The target is the KEOPS complex Pcc1-like subunit from the TACK group.

Target sequence: MSGPPHEARLELKVAEKARLALFKALKPEVESKAPGCDVAMTFNGEKLIITFNARSLSRLRAVLNSYLRWIKSICEAIDVT

Starting nanobody (VHH) binder, numbered sequentially: EVQLVESGGGLVQPGGSLRLSCAASGFSLSDPYPIHWVRRAPGKGEELVARIRPADGDTYYADSVKGRFTISADISKNTAYLQMNSLRVEDTAVYYCARDNVVRIGVPGPYNFDHWGQGTLVTVSS

Co-folded model of the target and the binder:
Amino acid sequence: MSGPPHEARLELKVAEKARLALFKALKPEVESKAPGCDVAMTFNGEKLIITFNARSLSRLRAVLNSYLRWIKSICEAIDVT
Amino acid sequence: EVQLVESGGGLVQPGGSLRLSCAASGFSLSDPYPIHWVRRAPGKGEELVARIRPADGDTYYADSVKGRFTISADISKNTAYLQMNSLRVEDTAVYYCARDNVVRIGVPGPYNFDHWGQGTLVTVSS
Repeated sequence: MSGPPHEARLELKVAEKARLALFKALKPEVESKAPGCDVAMTFNGEKLIITFNARSLSRLRAVLNSYLRWIKSICEAIDVT
Repeated sequence: EVQLVESGGGLVQPGGSLRLSCAASGFSLSDPYPIHWVRRAPGKGEELVARIRPADGDTYYADSVKGRFTISADISKNTAYLQMNSLRVEDTAVYYCARDNVVRIGVPGPYNFDHWGQGTLVTVSS
């Protein structure tokens, strides 16, 4: 059977200077697996692709918003350095 | 300008050891790109031998070499290594170093080798 009924895909163009920082910060979050939502991450060239498969829409929104906040925070930290 | 240069191949007897080197230039091994060792024996297709992601130390080994081969990286020298111990005749092959420009976490998928070295020959025979 196909995956959970609620899917989202986040695609971002990522500057080379940010790639390592995003990889290191997001990898543990992806591996820890949020309850009710499967998350996968791919870096392919200059793109960061994150896919979300959730059991409910509310779960999907919560996890997606958490990742967006984390990405924003990481990118802001790189800009000050 | 990305280059990978293998060295360390040669002729060795069964049970012997060799250490292969893959010197990288044009990029840093601290980037999250995995580095693979791939071998090609006469009359056989390519076999993925080992993989390392130097950014976090993640490794993979083919079952045929697990316990005998060790992949490592020295970021300060921008070089990856394959230590091959307990060599067997069936390990005879041309060994290539390749860069994978796709990093995947939480999902399996194909590799995309965008740069290859020219290969180094390993011959295991009495």

All structures and changes in binding described here are computed predictions, and none has been measured.

## Variant 1: position 55

The first mutation is Ala55 to Ile in the binder's CDR2, where alanine only grazes target Leu20, Phe23 and Lys24. The variant is expected to be a weaker binder than the starting design, which remains the current lead. Its placement is uncertain, but there may be too little room for a branched side chain.

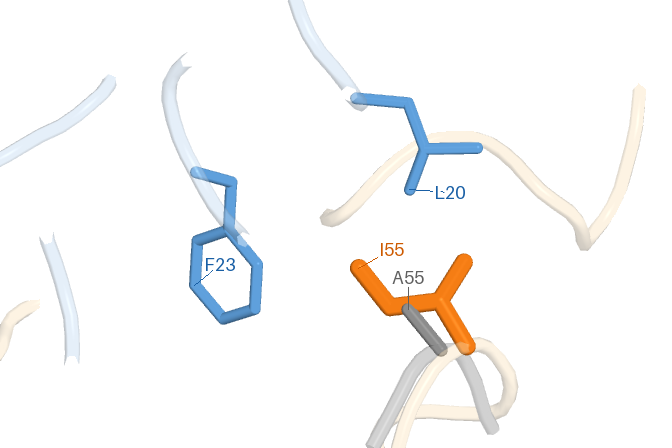
Ala55 to Ile beside target Leu20 and Phe23, with the old side chain gray, the new one orange and target residues blue. Dashes in these pictures mark polar contacts in a single prediction; the description keeps to bonds found in a majority of the models.

## Variant 2: positions 31 and 105

Asp31 to Arg in CDR1 accompanies Ile105 to Trp in CDR3. Asp31 sits near the like-charged target Glu16, while Ile105 rests against target Phe23, Lys27, Val30, Glu31 and Met41. A much weaker binder is expected, with no reliable model of the complex. Crowding by tryptophan could outweigh any benefit of reversing the charge, though the two effects cannot be separated.

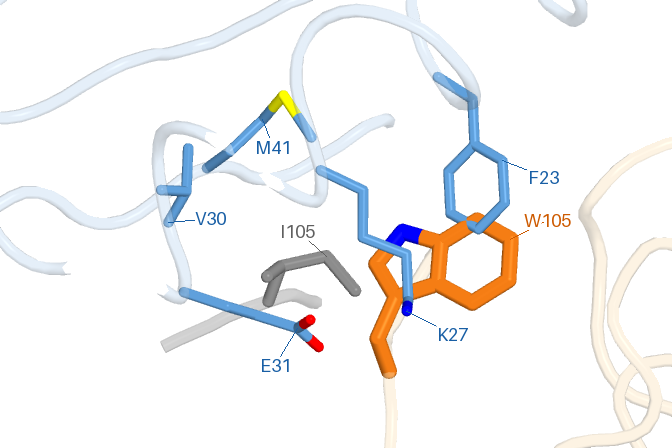
Ile105 to Trp, superimposed on the lead's pose, with target Phe23, Lys27, Val30, Glu31 and Met41.

## Variant 3: position 56

Asp56 to Trp replaces a CDR2 residue that touches target Phe23 and forms a salt bridge with target Lys27. This variant is expected to bind more weakly than the lead. The new contacts are unresolved, but loss of the charge pair is a plausible cause.

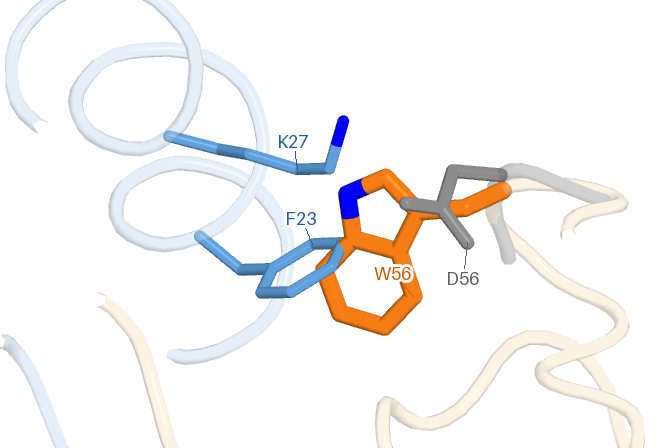
Asp56 to Trp, overlaid on the lead's pose, with target Phe23 and Lys27.

## Variant 4: positions 31 and 107

Asp31 to Glu lengthens the acid near target Glu16, and Val107 to Tyr enlarges a CDR3 residue lying against target Ala40. The pair is expected to give a weaker binder. No dependable structure explains this, although glutamate keeps the like charge and tyrosine may fit poorly.

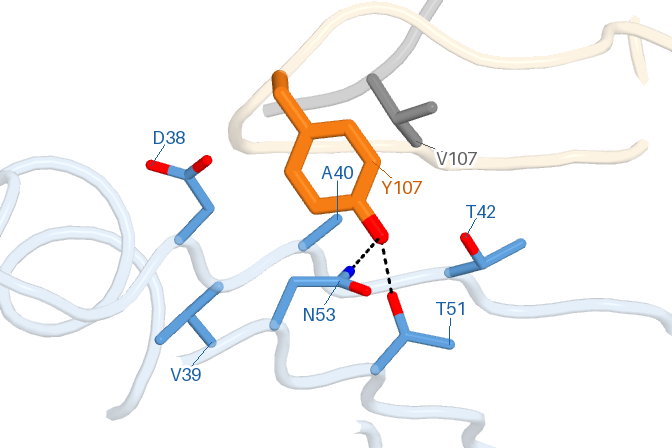
Val107 to Tyr, with target Asp38, Val39, Ala40, Thr42, Thr51 and Asn53.

## Variant 5: position 103

Val103 to Leu alters a CDR3 residue that nestles against target Phe23 and Phe43 and shares a backbone hydrogen bond with the latter. The prediction is for a weaker binder. Its geometry is uncertain, but leucine's longer reach may not suit the space beside the two rings.

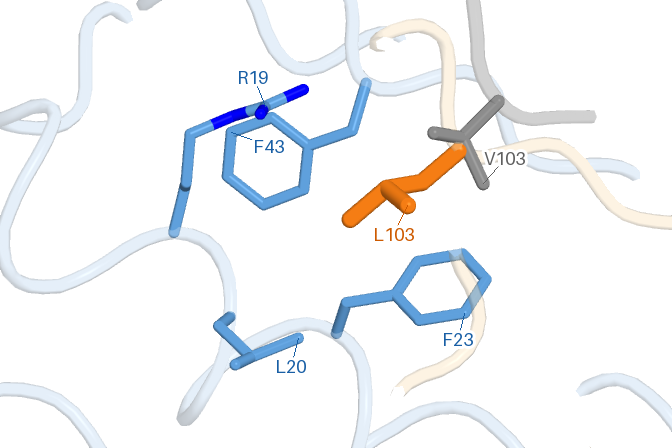
Val103 to Leu, with target Arg19, Leu20, Phe23 and Phe43.

## Variant 6: positions 53 and 105

Arg53 to Trp is combined with Ile105 to Met. Arg53, in CDR2, touches target Phe23 near the similarly positive Lys27, and Ile105 occupies the patch between the target's helix and Met41. Together they are expected to make a weaker binder. Without a trustworthy complex, neither mutation can be singled out.

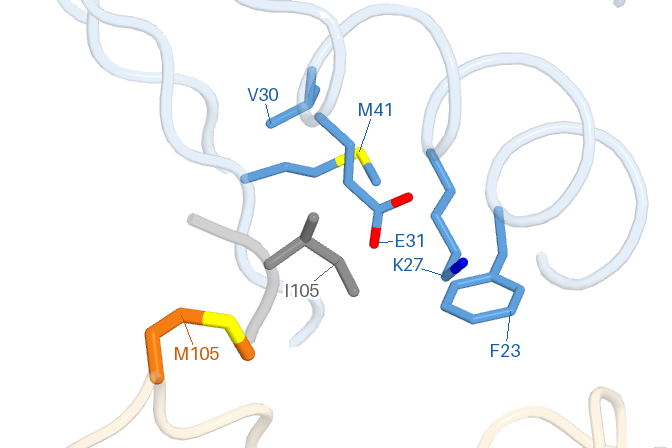
Ile105 to Met, placed on the lead's pose, with target Phe23, Lys27, Val30, Glu31 and Met41.

## Variant 7: positions 33 and 103

Tyr33 to Gln replaces the CDR1 residue hydrogen-bonded to target Arg19, and Val103 to His changes the one against target Phe23 and Phe43. This variant is expected to be a weaker binder. Its contacts are unclear: glutamine may fall short of the arginine, or histidine may be too bulky for the aromatic site.

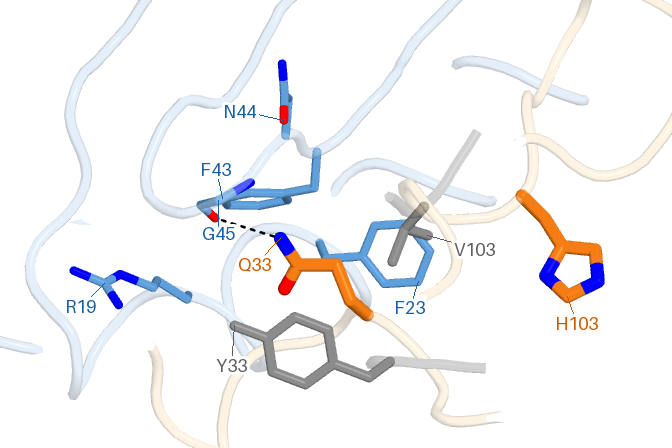
Val103 to His and Tyr33 to Gln, with target Arg19, Phe23, Phe43, Asn44 and Gly45.

## Variant 8: positions 102 and 105

Val102 to Tyr and Ile105 to Pro both fall in CDR3. Val102 contacts target Asn44, and Ile105 supplements its packing with a backbone hydrogen bond to target Met41. The expectation is a far weaker binder, with no settled orientation. Proline lacks an amide hydrogen and restricts the backbone, so it may disrupt that pairing, though tyrosine could also contribute.

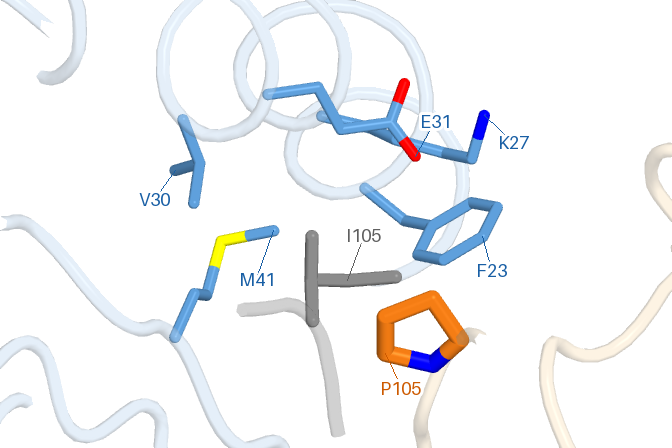
Ile105 to Pro, overlaid on the lead's pose, with target Phe23, Lys27, Val30, Glu31 and Met41.

## Variant 9: position 105

Ile105 to Phe changes only the residue seated among target Phe23, Lys27, Val30, Glu31 and Met41. A weaker binder is expected. The ring cannot be placed with confidence, but since both side chains are hydrophobic, shape probably matters at this patch.

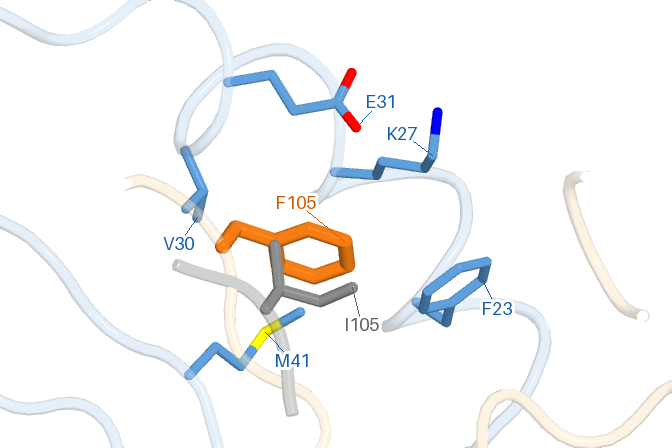
Ile105 to Phe, with target Phe23, Lys27, Val30, Glu31 and Met41.

## Variant 10: position 106

Gly106 to Asn adds a side chain where CDR3 only brushes target Val39 and Ala40. The variant is expected to be a stronger binder and becomes the current lead. Asn106 hydrogen-bonds to the backbone of target Val30 and Val39 and rests against Ala40. Its amide probably helps by bridging the target's helix and strand.

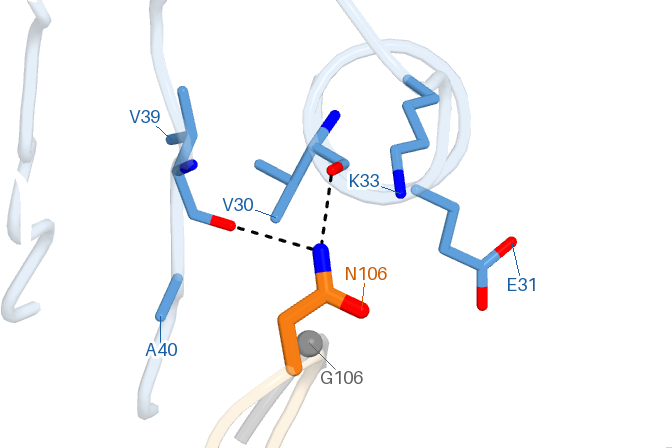
Gly106 to Asn, with target Val30, Glu31, Lys33, Val39 and Ala40.

## Variant 11: position 106

Asn106 to Asp puts an acid in place of the amide bonded to the backbone of target Val30 and Val39. Relative to the new lead, this is expected to be a weaker binder. The structure is uncertain, but aspartate, though similar in shape, cannot donate side-chain hydrogen bonds to backbone carbonyls, which may explain the loss.

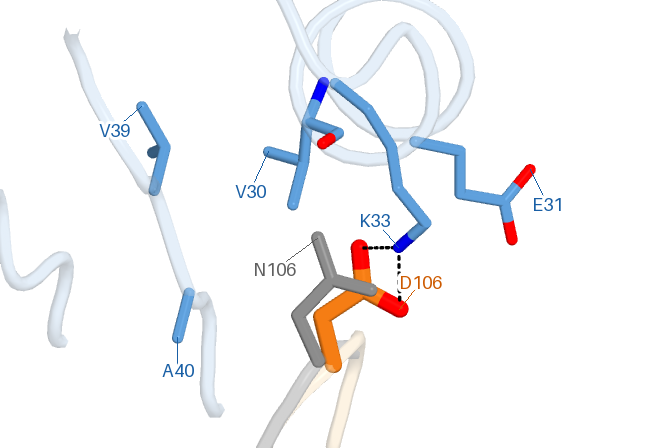
Asn106 to Asp, with target Val30, Glu31, Lys33, Val39 and Ala40.

## Variant 12: positions 30 and 107

Ser30 to Asp changes a CDR1 residue in faint contact with target Leu20, while Val107 to Glu replaces the side chain against target Ala40. A stronger binder is expected, and both mutations join Asn106 in the current lead. Asp30 now lies against target Leu20, Glu107 hydrogen-bonds to target Thr42, and binder Ala55 settles onto target Phe23. The new hydrogen bond may help, but neither mutation is tested alone.

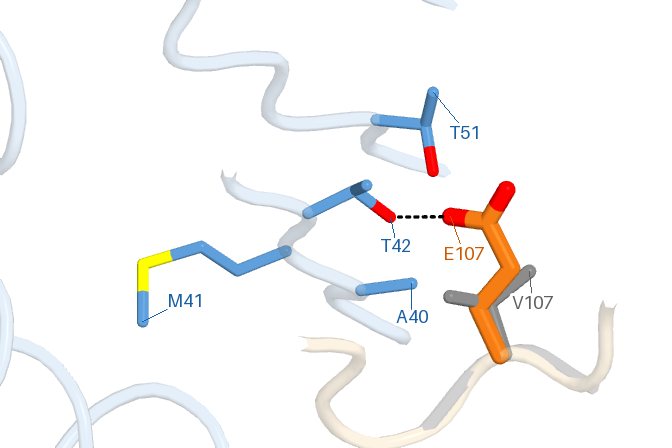
Val107 to Glu, with target Ala40, Met41, Thr42 and Thr51.

## Variant 13: positions 103 and 106

Val103 to Leu, beside target Phe23 and Phe43, is paired with Asn106 to Gly, at the link to target Val30 and Val39. The result is expected to be a much weaker binder, and it has no convincing placement. This agrees with the earlier single mutations, which favor valine over leucine and asparagine over glycine.

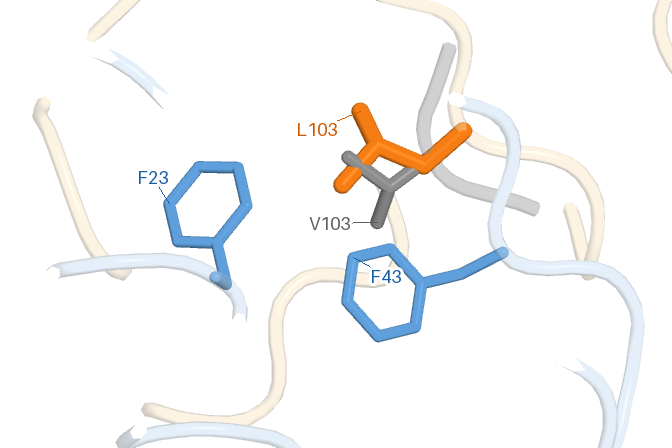
Val103 to Leu, with target Phe23 and Phe43.

## Variant 14: position 107

Glu107 to Tyr exchanges the hydrogen-bond partner of target Thr42 for an aromatic residue. This mutation alone is expected to produce a far weaker binder. Its contacts cannot be assigned, but a rigid ring may both forfeit the bond and sit badly on the target's strand.

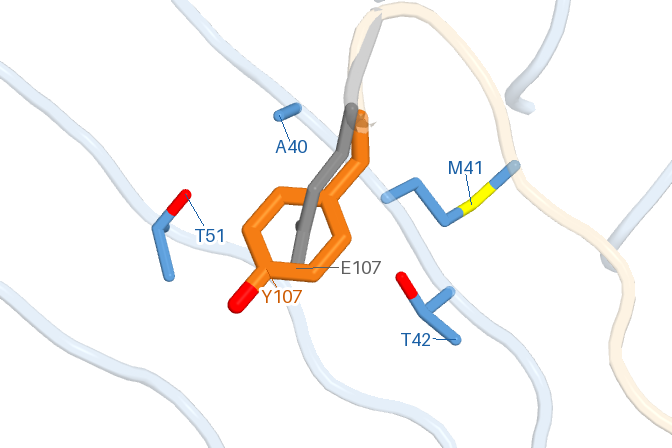
Glu107 to Tyr, with target Ala40, Met41, Thr42 and Thr51.

## Variant 15: position 106

Asn106 to Ser shortens the polar side chain that reaches the backbone of target Val30 and Val39. The variant is expected to be a weaker binder. Ser106 merely skims target Val30, Glu31, Val39 and Ala40, although binder Glu107 gains contact with Ala40. Serine seems too short to maintain the bridge.

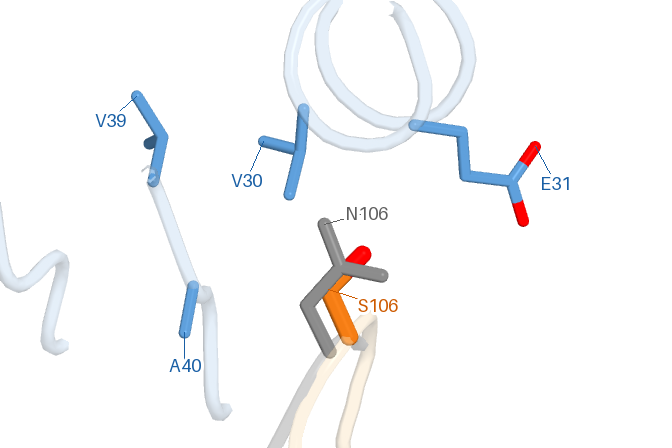
Asn106 to Ser, with target Val30, Glu31, Val39 and Ala40.

## Variant 16: positions 53 and 104

Arg53 to Gly removes a side chain lying on target Phe23, and Arg104 to Phe replaces a CDR3 residue that scarcely reaches target Met41 and Thr42. A much weaker binder is expected. Gly53 makes no consistent contact, and binder Asp56 also leaves target Phe23. Phe104 meets target Thr42, binder Tyr33 switches from target Arg19 to Glu16, and binder Asn101 and Ile105 gain contacts with target Arg19 and Phe23, respectively. These gains apparently fail to offset CDR2's loosened hold, though neither mutation is isolated.

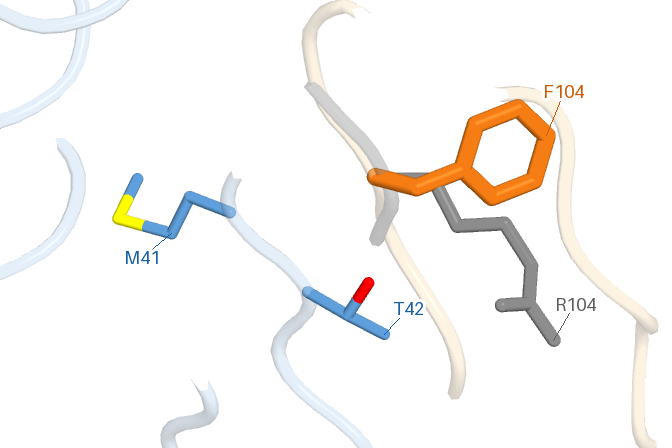
Arg104 to Phe, with target Met41 and Thr42.

## Variant 17: positions 103 and 107

Val103 to Met lengthens the residue against target Phe23 and Phe43, and Glu107 to Asn shortens the one bonded to target Thr42. The combination is expected to be a far weaker binder. No reliable complex emerges, so crowding at 103 and insufficient reach at 107 remain conjectures.

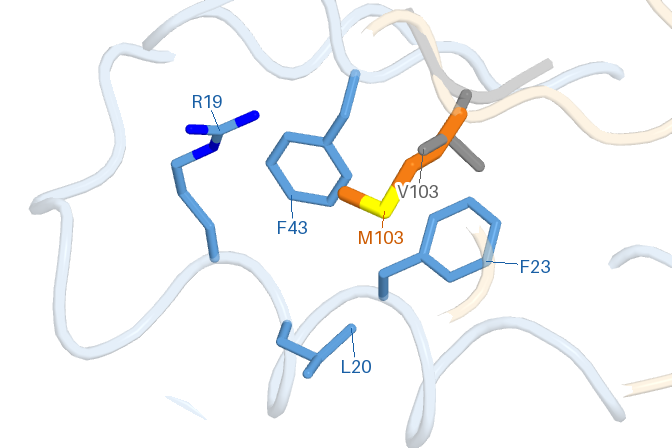
Val103 to Met, with target Arg19, Leu20, Phe23 and Phe43.

## Variant 18: positions 32 and 103

Pro32 to Leu in CDR1 comes with Val103 to Thr. In the lead, Pro32 touches target Arg19, Leu20 and Phe23, and Val103 touches target Phe23 and Phe43. This variant is expected to be a stronger binder and becomes the current lead.

Leu32 contacts target Arg19, Phe23 and Phe43, and its backbone hydrogen-bonds to Arg19, which loses its bond to binder Tyr33. Thr103 keeps the contact with target Phe23 and the backbone bond to Phe43, but no longer packs against the latter. Binder Arg104, Ile105 and Glu107 gain packing with target Thr42, Phe23 and Ala40, respectively. Leucine may take over covering Phe43 while threonine preserves valine's branched shape, but the credit belongs to the pair.

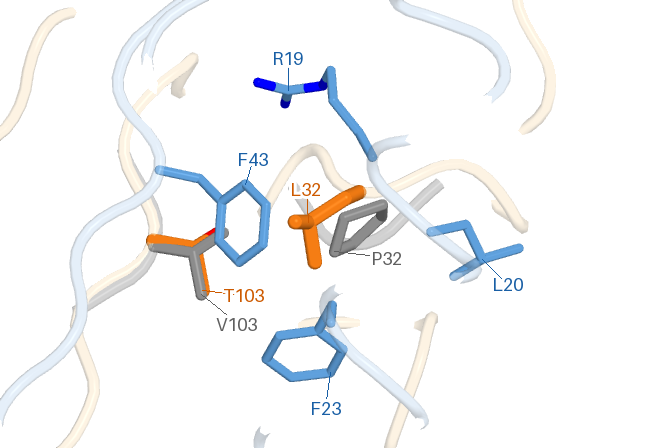
Val103 to Thr and Pro32 to Leu, with target Arg19, Leu20, Phe23 and Phe43.

## Variant 19: positions 103 and 107

Thr103 to Leu is joined by Glu107 to Tyr. Thr103 touches target Phe23 and pairs with the backbone of Phe43, while Glu107 touches target Ala40 and bonds to Thr42. A far weaker binder is expected, so the lead stands. The new contacts are undetermined, but each new residue is also unfavorable alone in an earlier lead, possibly because of its bulk.

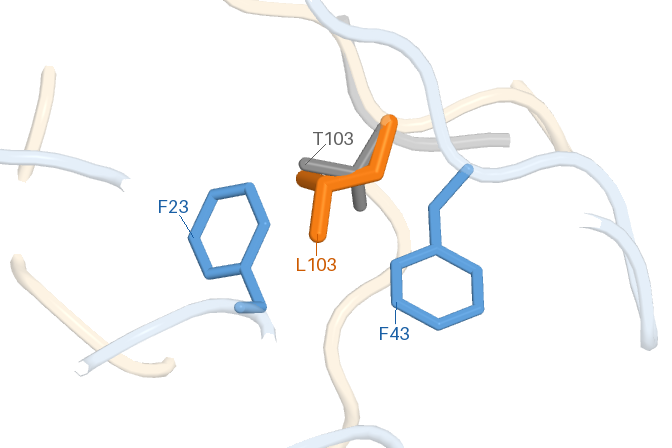
Thr103 to Leu, with target Phe23 and Phe43.

## The resulting design

The best design overall is variant 18, which carries Ser30 to Asp, Pro32 to Leu, Val103 to Thr, Gly106 to Asn and Val107 to Glu. It is expected to be a much stronger binder than the starting design, and its interface is predicted with confidence.

Final sequence: EVQLVESGGGLVQPGGSLRLSCAASGFSLDDLYPIHWVRRAPGKGEELVARIRPADGDTYYADSVKGRFTISADISKNTAYLQMNSLRVEDTAVYYCARDNVTRINEPGPYNFDHWGQGTLVTVSS

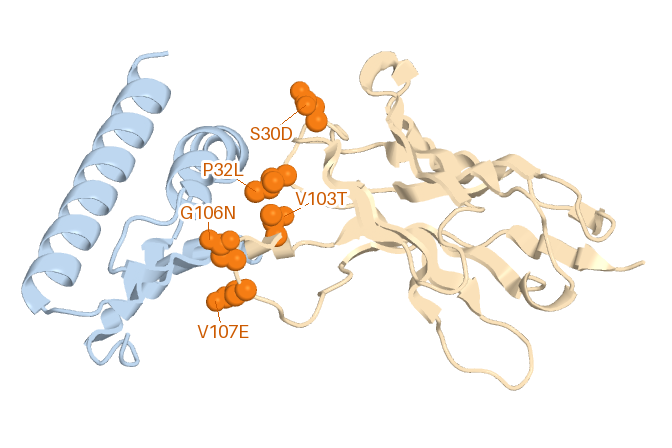
The whole final complex, with the target pale blue, the binder pale orange and the side chains that differ from the start as orange spheres.

The predictions favor a CDR3 that runs along the target's strand, with binder residues 101, 103 and 105 forming backbone hydrogen bonds to target Gly45, Phe43 and Met41. Position 103 suits a small branched side chain such as valine or threonine, and 105 suits isoleucine. Asparagine is preferred at 106, where it reaches the backbone of target Val30 and Val39, and glutamate at 107, beside target Thr42.

They also favor enclosing target Phe23 with binder Leu32, Arg53, Ala55 and Asp56, while keeping the salt bridge from Asp56 to target Lys27. They argue against added bulk at 55, 56 and 103, aromatic rings at 105 and 107, and glycine, serine or aspartate at 106. Proline at 105 and glycine at 53 also look unfavorable, although each appears only alongside another mutation.